# Antibody Fv mutations against a Kazal-like domain

Target, a Kazal-like domain-containing protein from Alphaproteobacteria: MLKGLAGAAVLLLAACSSNGAGDADRVGIPTGETGGMCAGVAGVRCNNDFDYCAMPDGECRGIADAAGTCAKKPEACTRDYRPVCGCDGRTYSNACTAKAAGTSVAAEGPCGS

Starting Fv, numbered sequentially along each chain: VH: QVQLQESGPGLVKPSETLSLTCTVSGFLKDDFVVHWVRQAPGKGLEWLGVIYQYYVTNYNTPFTSRLTISVDTSKNQFSLKLSSVTAADTAVYYCAREEDWALDHWGQGTLVTVSS VL: EIVLTQSPDFQSVTPKEKVTITCRASQSVGFFLHWYQQKPDQSPKLLIKHASELDSGIPSRFSGSGSGTDFTLTINSLEAEDAATYYCQQGYLVPDTFGQGTKLEIK

Predicted starting complex, target first:
Amino acid sequence: MLKGLAGAAVLLLAACSSNGAGDADRVGIPTGETGGMCAGVAGVRCNNDFDYCAMPDGECRGIADAAGTCAKKPEACTRDYRPVCGCDGRTYSNACTAKAAGTSVAAEGPCGS
Amino acid sequence: QVQLQESGPGLVKPSETLSLTCTVSGFLKDDFVVHWVRQAPGKGLEWLGVIYQYYVTNYNTPFTSRLTISVDTSKNQFSLKLSSVTAADTAVYYCAREEDWALDHWGQGTLVTVSS
Amino acid sequence: EIVLTQSPDFQSVTPKEKVTITCRASQSVGFFLHWYQQKPDQSPKLLIKHASELDSGIPSRFSGSGSGTDFTLTINSLEAEDAATYYCQQGYLVPDTFGQGTKLEIK
């Protein structure tokens, strides 16, 4: 529970939110640094090779020029098989293995399902 | 009854690609899961990787740049290719079926020797 | 990567005696720990899955126990045909890993 979904992905995404979660209030982190913005109109890549551009599930395909937040790649993944389609258009064995490969989740299930 | 059998050349030259086939009989349904494991002479077992339904693979970290595991479902054949081999890749290579998270059926293994 | 350390590496045993082999994981694998038997010049054979579940057709003299990081394989009354190398394997985290093996020989 602690730092599960929200803690690791504490984002600046909801800067315009009137009652956004505290994770949306992070200000001042340079783009491309861990916790900073990535992708978006400028196509920013994360500077640290151990980071990936984290986006909420489905946003990489549902929102043109979607922005993400640089987050640390998972260091280990369980072997459970629950396939997802990554934002890079490749199928992964589960959401963790997609993120470890440097991509967010575009959809549940294999690509092209 | 599930049976697996590895086949391929017994001798491969250094720097070339080791290529093996695992032929499965007893036909697995759509949810086949096949692993590759190797064993250097006199040594223990080393996990190489797995292939799932929808052709999804996971590889052991040292092999991610050299290893390709694939399947041809029309022939009930799984393939392993390991590029840029050295003497350290000399081993018996096994394919094994996963059922209920464990490797319950193994092929007989095939020895591959990497030598000039 | 999860390292599995077996103990002992080798044991010479008398038939009918009880044999205990341990497997320690460098971090928790829950109960996703499996045991295999490998006789000389043969493929590994699944004995026990999920720490304690005997695979079909395995003699009841074999048993397994443990969870988390500490696991035990027991042969309650050793038979001559049990001379083999035994491996533990975790299938919890990618990559899967095997212990280094425990070789049992008959005195």

All structures and binding outcomes here were predicted by computation, and none was measured.

## Trial 1

Light Y92->T + V94->L changed CDR-L3, where Y92 lay against target T78 and V94 against target R79. Their backbones hydrogen-bonded to those of target R79 and C77, respectively. Predicted affinity was lower, and the starting design remained the parent sequence. The variant had no reliable pose. The new side chains may have disturbed the backbone pairing, but their effects could not be separated.

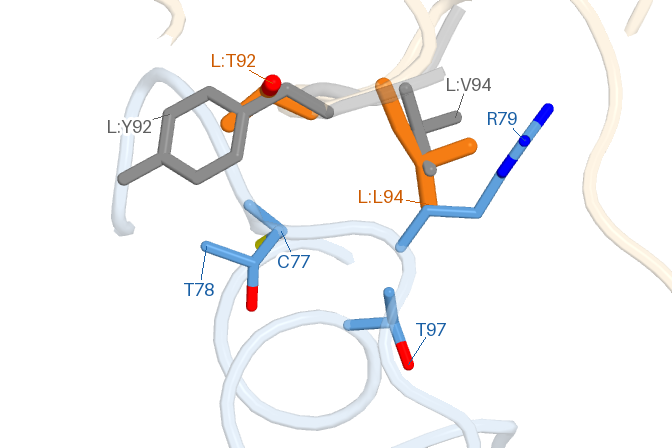
Light Y92->T + V94->L, with old side chains in gray, new ones in orange, and target C77, T78, R79 and T97 in blue. Each close-up shows one of several predicted models, with close polar atoms joined by dashes; the description keeps to bonds found in a majority of the models.

## Trial 2

Heavy Y54->G + E98->D removed a CDR-H2 ring that rested on target P110 and shortened the CDR-H3 acid that formed a salt bridge with target R79. The pair was a predicted loss and was dropped. No dependable complex emerged. Lost packing, a looser loop or the shorter reach of aspartate could each have contributed.

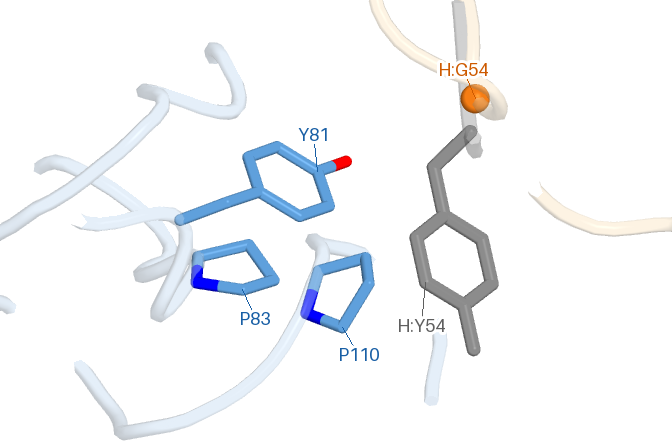
Heavy Y54->G beside target Y81, P83 and P110.

## Trial 3

Heavy Y52->L replaced a CDR-H2 tyrosine that hydrogen-bonded to the target R79 backbone and contacted target Y81 and S93. The variant was predicted to bind more weakly and was set aside. Its placement was uncertain, but leucine has neither a hydroxyl nor a flat ring and probably could not reproduce those interactions.

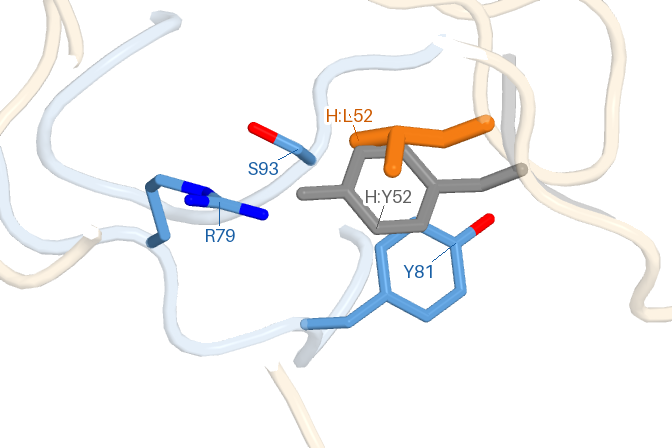
Heavy Y52->L with target R79, Y81 and S93.

## Trial 4

Light Y92->F took only the hydroxyl from the CDR-L3 residue that touched target T78 and paired with the target R79 backbone. This was computed to be unfavorable, leaving the parent sequence unchanged. The Fv could not be placed with confidence. The hydroxyl seemed to matter, although the parent's contacts did not explain why.

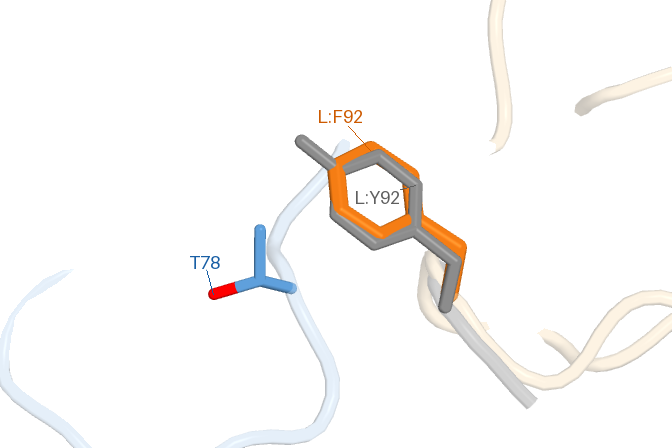
Light Y92->F next to target T78.

## Trial 5

Light L93->N put an amide where a CDR-L3 leucine had leaned on target T78. Predicted affinity fell, and leucine stayed. No clear binding mode was found. A polar group of similar size may have been a poorer partner for the threonine's methyl group.

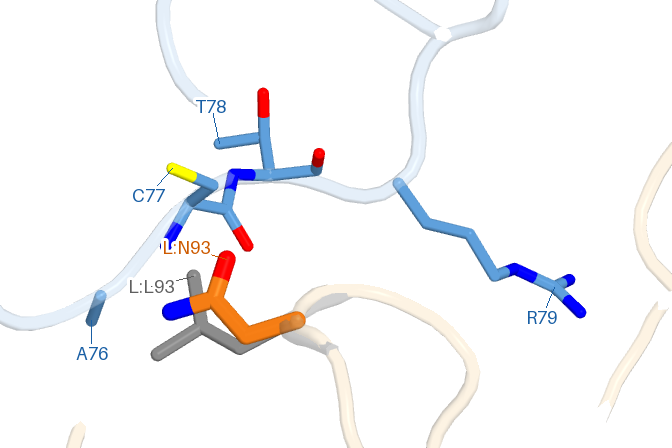
Light L93->N, overlaid on the parent's pose, with target A76, C77, T78 and R79.

## Trial 6

Heavy Q53->R + light G91->A altered CDR-H2 and CDR-L3. Heavy Q53 had packed against target Y81 and hydrogen-bonded to it through the backbone, while the light G91 backbone bonded to target R79. Predicted affinity was about the same, and the parent sequence stood. Heavy R53 kept the backbone bond without the packing, and light A91 only grazed target R79. The lost contacts were perhaps minor, or offset by other effects.

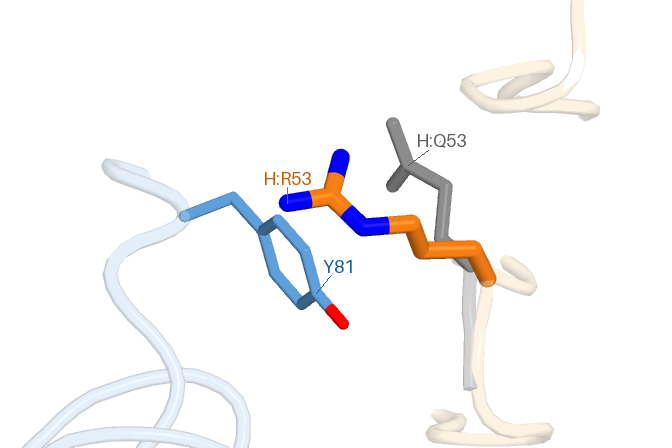
Heavy Q53->R beside target Y81.

## Trial 7

Light D96->A removed a CDR-L3 carboxylate that sat against target R79 in a salt bridge. The result was a predicted loss, so aspartate was retained. The variant gave no trustworthy pose. Heavy E98 was still present, which suggested that the arginine needed a countercharge from the light chain as well.

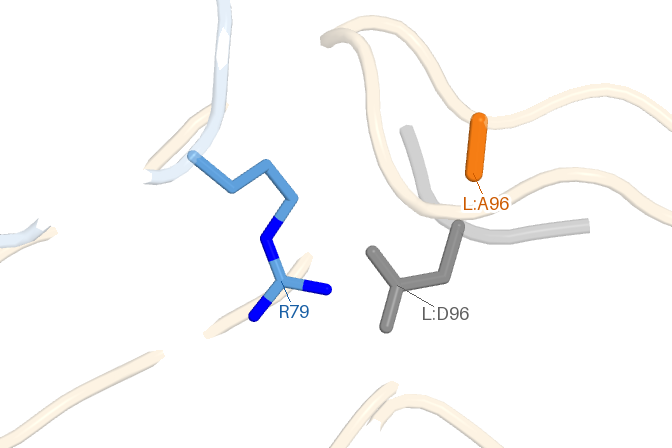
Light D96->A with target R79.

## Trial 8

Heavy N58->R lengthened a CDR-H2 side chain that hydrogen-bonded to target S93. Binding was predicted to be weaker, and the mutation was discarded. The modelled arrangement was unreliable. A long, charged arginine probably fitted poorly where a short amide had reached the serine.

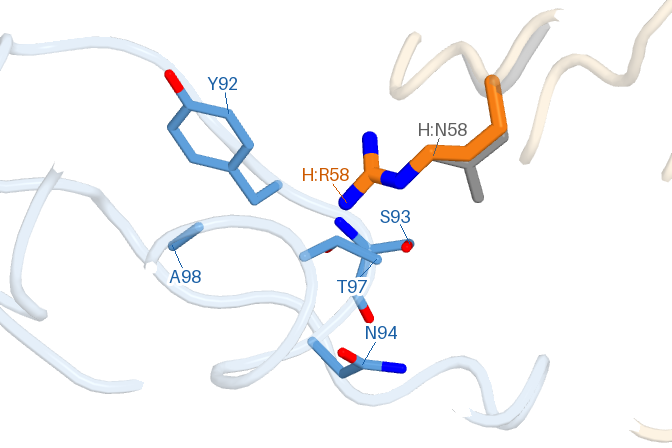
Heavy N58->R, overlaid on the parent's pose, with target Y92, S93, N94, T97 and A98.

## Trial 9

Heavy Q53->P placed proline at the CDR-H2 position that met target Y81 through packing and a backbone hydrogen bond. It brought a predicted gain and entered the parent sequence. Proline preserved both interactions, and heavy H35 in CDR-H1 now packed against target R79 as well as hydrogen-bonding to it. By restricting the backbone, proline may have held the loop in a shape suited to the target.

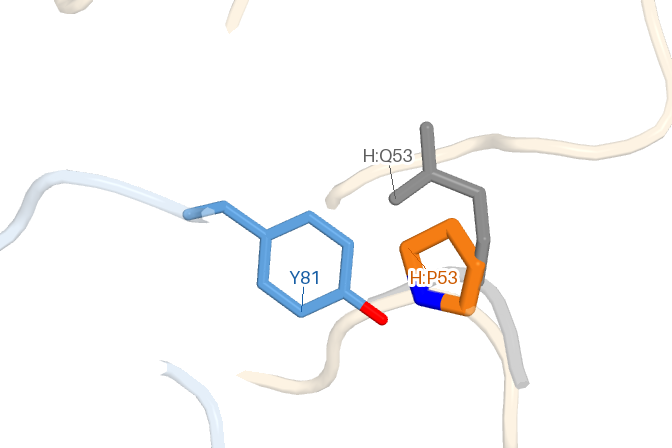
Heavy Q53->P next to target Y81.

## Trial 10

Heavy N58->H exchanged the amide bonded to target S93 for an imidazole. The exchange was computed to be unfavorable and was not kept. No convincing pose resulted. Histidine, like arginine, can form hydrogen bonds, so the size and geometry of asparagine seemed to count for more than polarity alone.

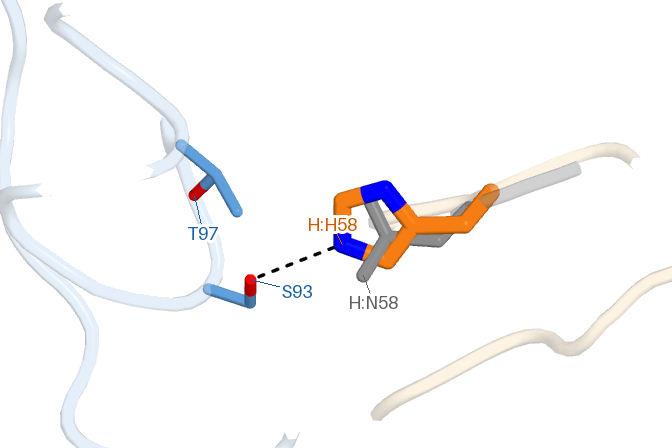
Heavy N58->H with target S93 and T97.

## Trial 11

Light V94->I added a carbon to the CDR-L3 residue that touched target R79 and paired with the target C77 backbone. This variant was predicted to bind more tightly and became the parent sequence. Isoleucine held those contacts and also reached target T78. It likely added packing while preserving valine's beta branch. The leucine of trial 1 lacked that branch, though it was never tested alone.

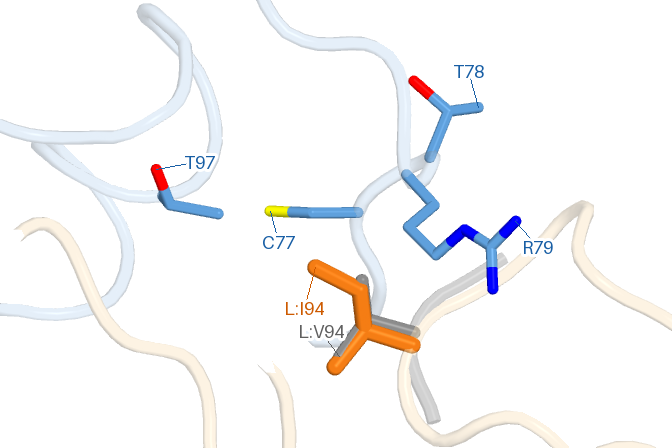
Light V94->I among target C77, T78, R79 and T97.

## Trial 12

Light G91->H + Y92->I changed neighbors in CDR-L3. In this parent G91 only brushed target R79, while Y92 rested on target T78 and bonded to the target R79 backbone. Predicted affinity was far lower, and neither mutation was kept. Light H91 pressed against target R79, and light I92 retained the backbone bond but lost target T78. Heavy H35 also lost its packing with target R79, and heavy W101 its backbone bond to it. Histidine may have crowded the arginine's pocket, although losing the tyrosine could also have been costly.

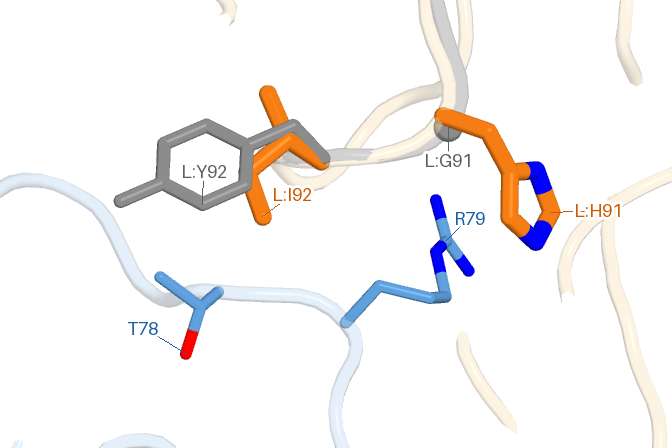
Light G91->H + Y92->I with target T78 and R79.

## Trial 13

Heavy Y54->E substituted an acid for the CDR-H2 ring lying on target P110. Predicted binding was essentially unchanged, so tyrosine remained. Glutamate still contacted target P110 and added a hydrogen bond to target Y81. A ring appeared dispensable here, and the new bond may only have repaid the cost of partly desolvating a charge.

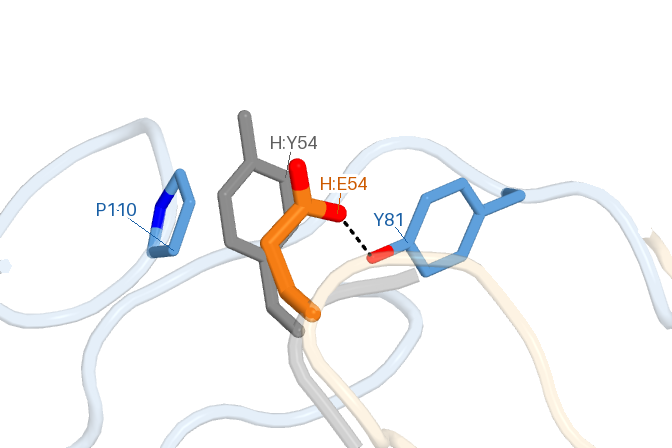
Heavy Y54->E beside target Y81 and P110.

## Trial 14

Heavy P53->E + light L93->S replaced the proline that packed and bonded with target Y81 and the leucine that met target T78. A large predicted loss followed, and the parent sequence was retained. The complex could not be modelled reliably. A looser CDR-H2 and lost nonpolar contact in CDR-L3 would agree with trials 9 and 5, but the share of each was unknown.

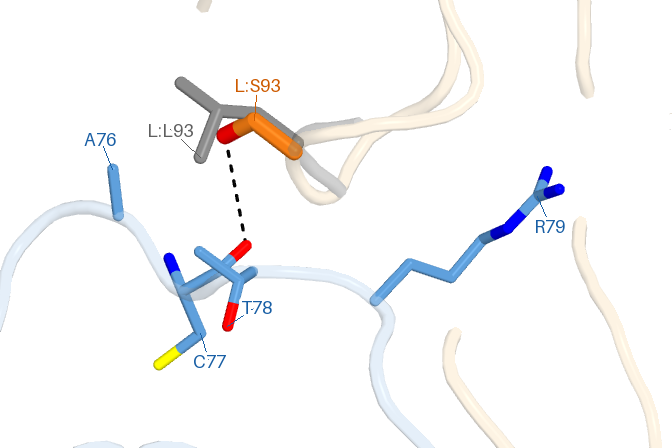
Light L93->S with target A76, C77, T78 and R79.

## Trial 15

Heavy Y52->F + light Y92->K changed two tyrosines bonded to the target R79 backbone. The heavy one also touched target Y81 and S93, and the light one target T78. The pair was predicted to bind more weakly and was dropped. Heavy F52 kept its packing but lost the hydrogen bond, whereas light K92 kept its backbone bond but lost the packing. Either loss could have accounted for the result.

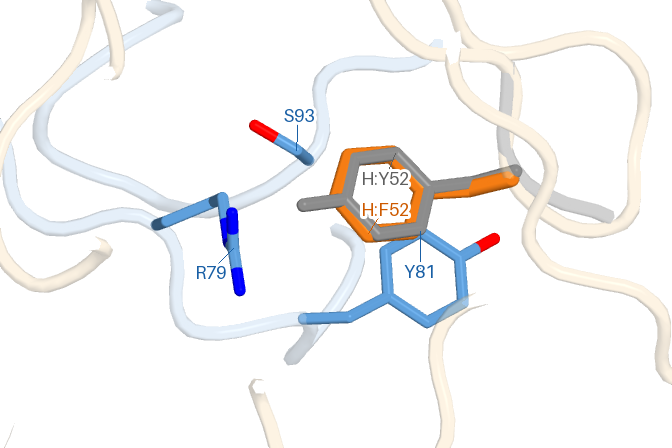
Heavy Y52->F near target R79, Y81 and S93.

## Trial 16

Light F31->N + G91->A altered a CDR-L1 residue with no persistent target contact and the CDR-L3 glycine at the fringe of target R79. Predicted affinity was higher, and both mutations joined the parent sequence. Light N31 made no lasting contact either, and light A91 still only skimmed the arginine, so the contacts did not explain the gain. An effect on loop shape was possible, but neither mutation was tested alone.

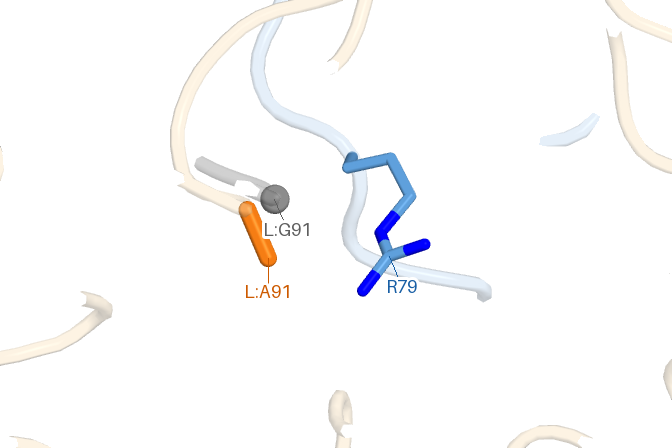
Light G91->A beside target R79.

## Trial 17

Heavy Y52->D put a short acid in place of the tyrosine that lay across target Y81 and S93 and bonded to the target R79 backbone. It was computed to be strongly unfavorable and was rejected. No credible pose was obtained. Aspartate probably gave up the ring's packing, and its carboxylate could not donate a hydrogen bond as the hydroxyl could.

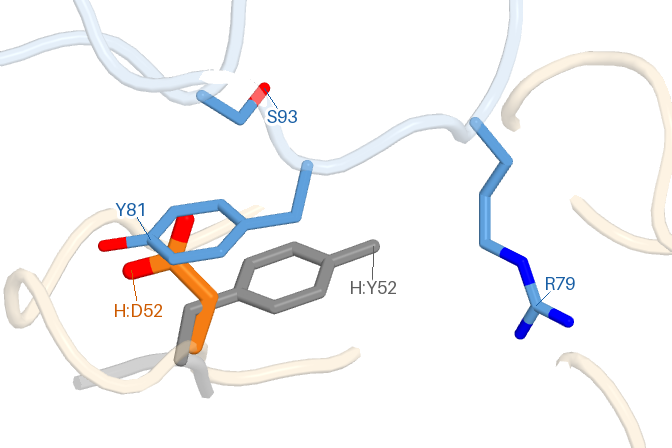
Heavy Y52->D, overlaid on the parent's pose, with target R79, Y81 and S93.

## The final design and what the predictions favored

The best design came from trial 16 and carried heavy Q53->P + light F31->N + light G91->A + light V94->I. Its predicted affinity was far higher than that of the start, and its interface was modelled with moderate confidence.

Final sequence: VH: QVQLQESGPGLVKPSETLSLTCTVSGFLKDDFVVHWVRQAPGKGLEWLGVIYPYYVTNYNTPFTSRLTISVDTSKNQFSLKLSSVTAADTAVYYCAREEDWALDHWGQGTLVTVSS VL: EIVLTQSPDFQSVTPKEKVTITCRASQSVGNFLHWYQQKPDQSPKLLIKHASELDSGIPSRFSGSGSGTDFTLTINSLEAEDAATYYCQQAYLIPDTFGQGTKLEIK

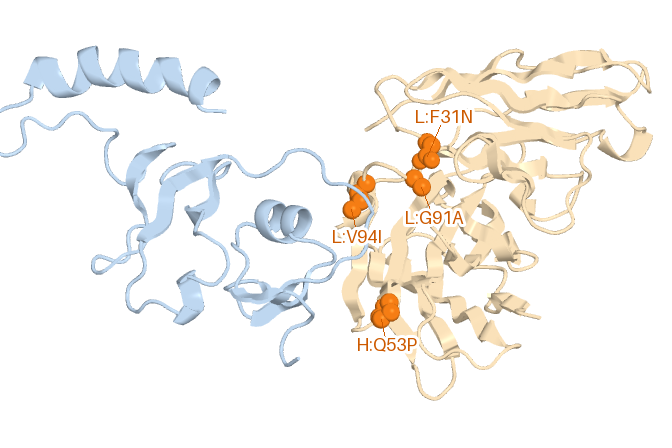
The whole final complex, with the target in pale blue, the Fv in pale orange and side chains that differ from the start as orange spheres.

The predictions favored a binder built around target R79, with heavy E98 and light D96 supplying negative charge and heavy H35 and W101 adding packing and hydrogen bonds. Alongside, CDR-L3 paired its backbone with target C77 and R79 and covered target T78. It fared best with tyrosine at light 92, nonpolar leucine at 93, beta-branched isoleucine at 94 and a small residue at 91. Alanine there gained in company with light N31.

Around target Y81 and S93, the models preferred tyrosine's ring and hydroxyl at heavy 52, rigid proline at heavy 53 and a compact amide at heavy 58. Heavy V56, never varied, covered target Y81 and T91 through S93. Heavy 54 accepted either tyrosine or glutamate against target P110.

The predictions argued against removing the charge at light 96, enlarging heavy 58, making light 93 polar or replacing the tyrosines at heavy 52 and light 92, with aspartate at heavy 52 especially costly. Bulk at light 91, glycine at heavy 54, glutamate at heavy 53 and a shorter acid at heavy 98 also accompanied predicted losses, though only in paired mutations.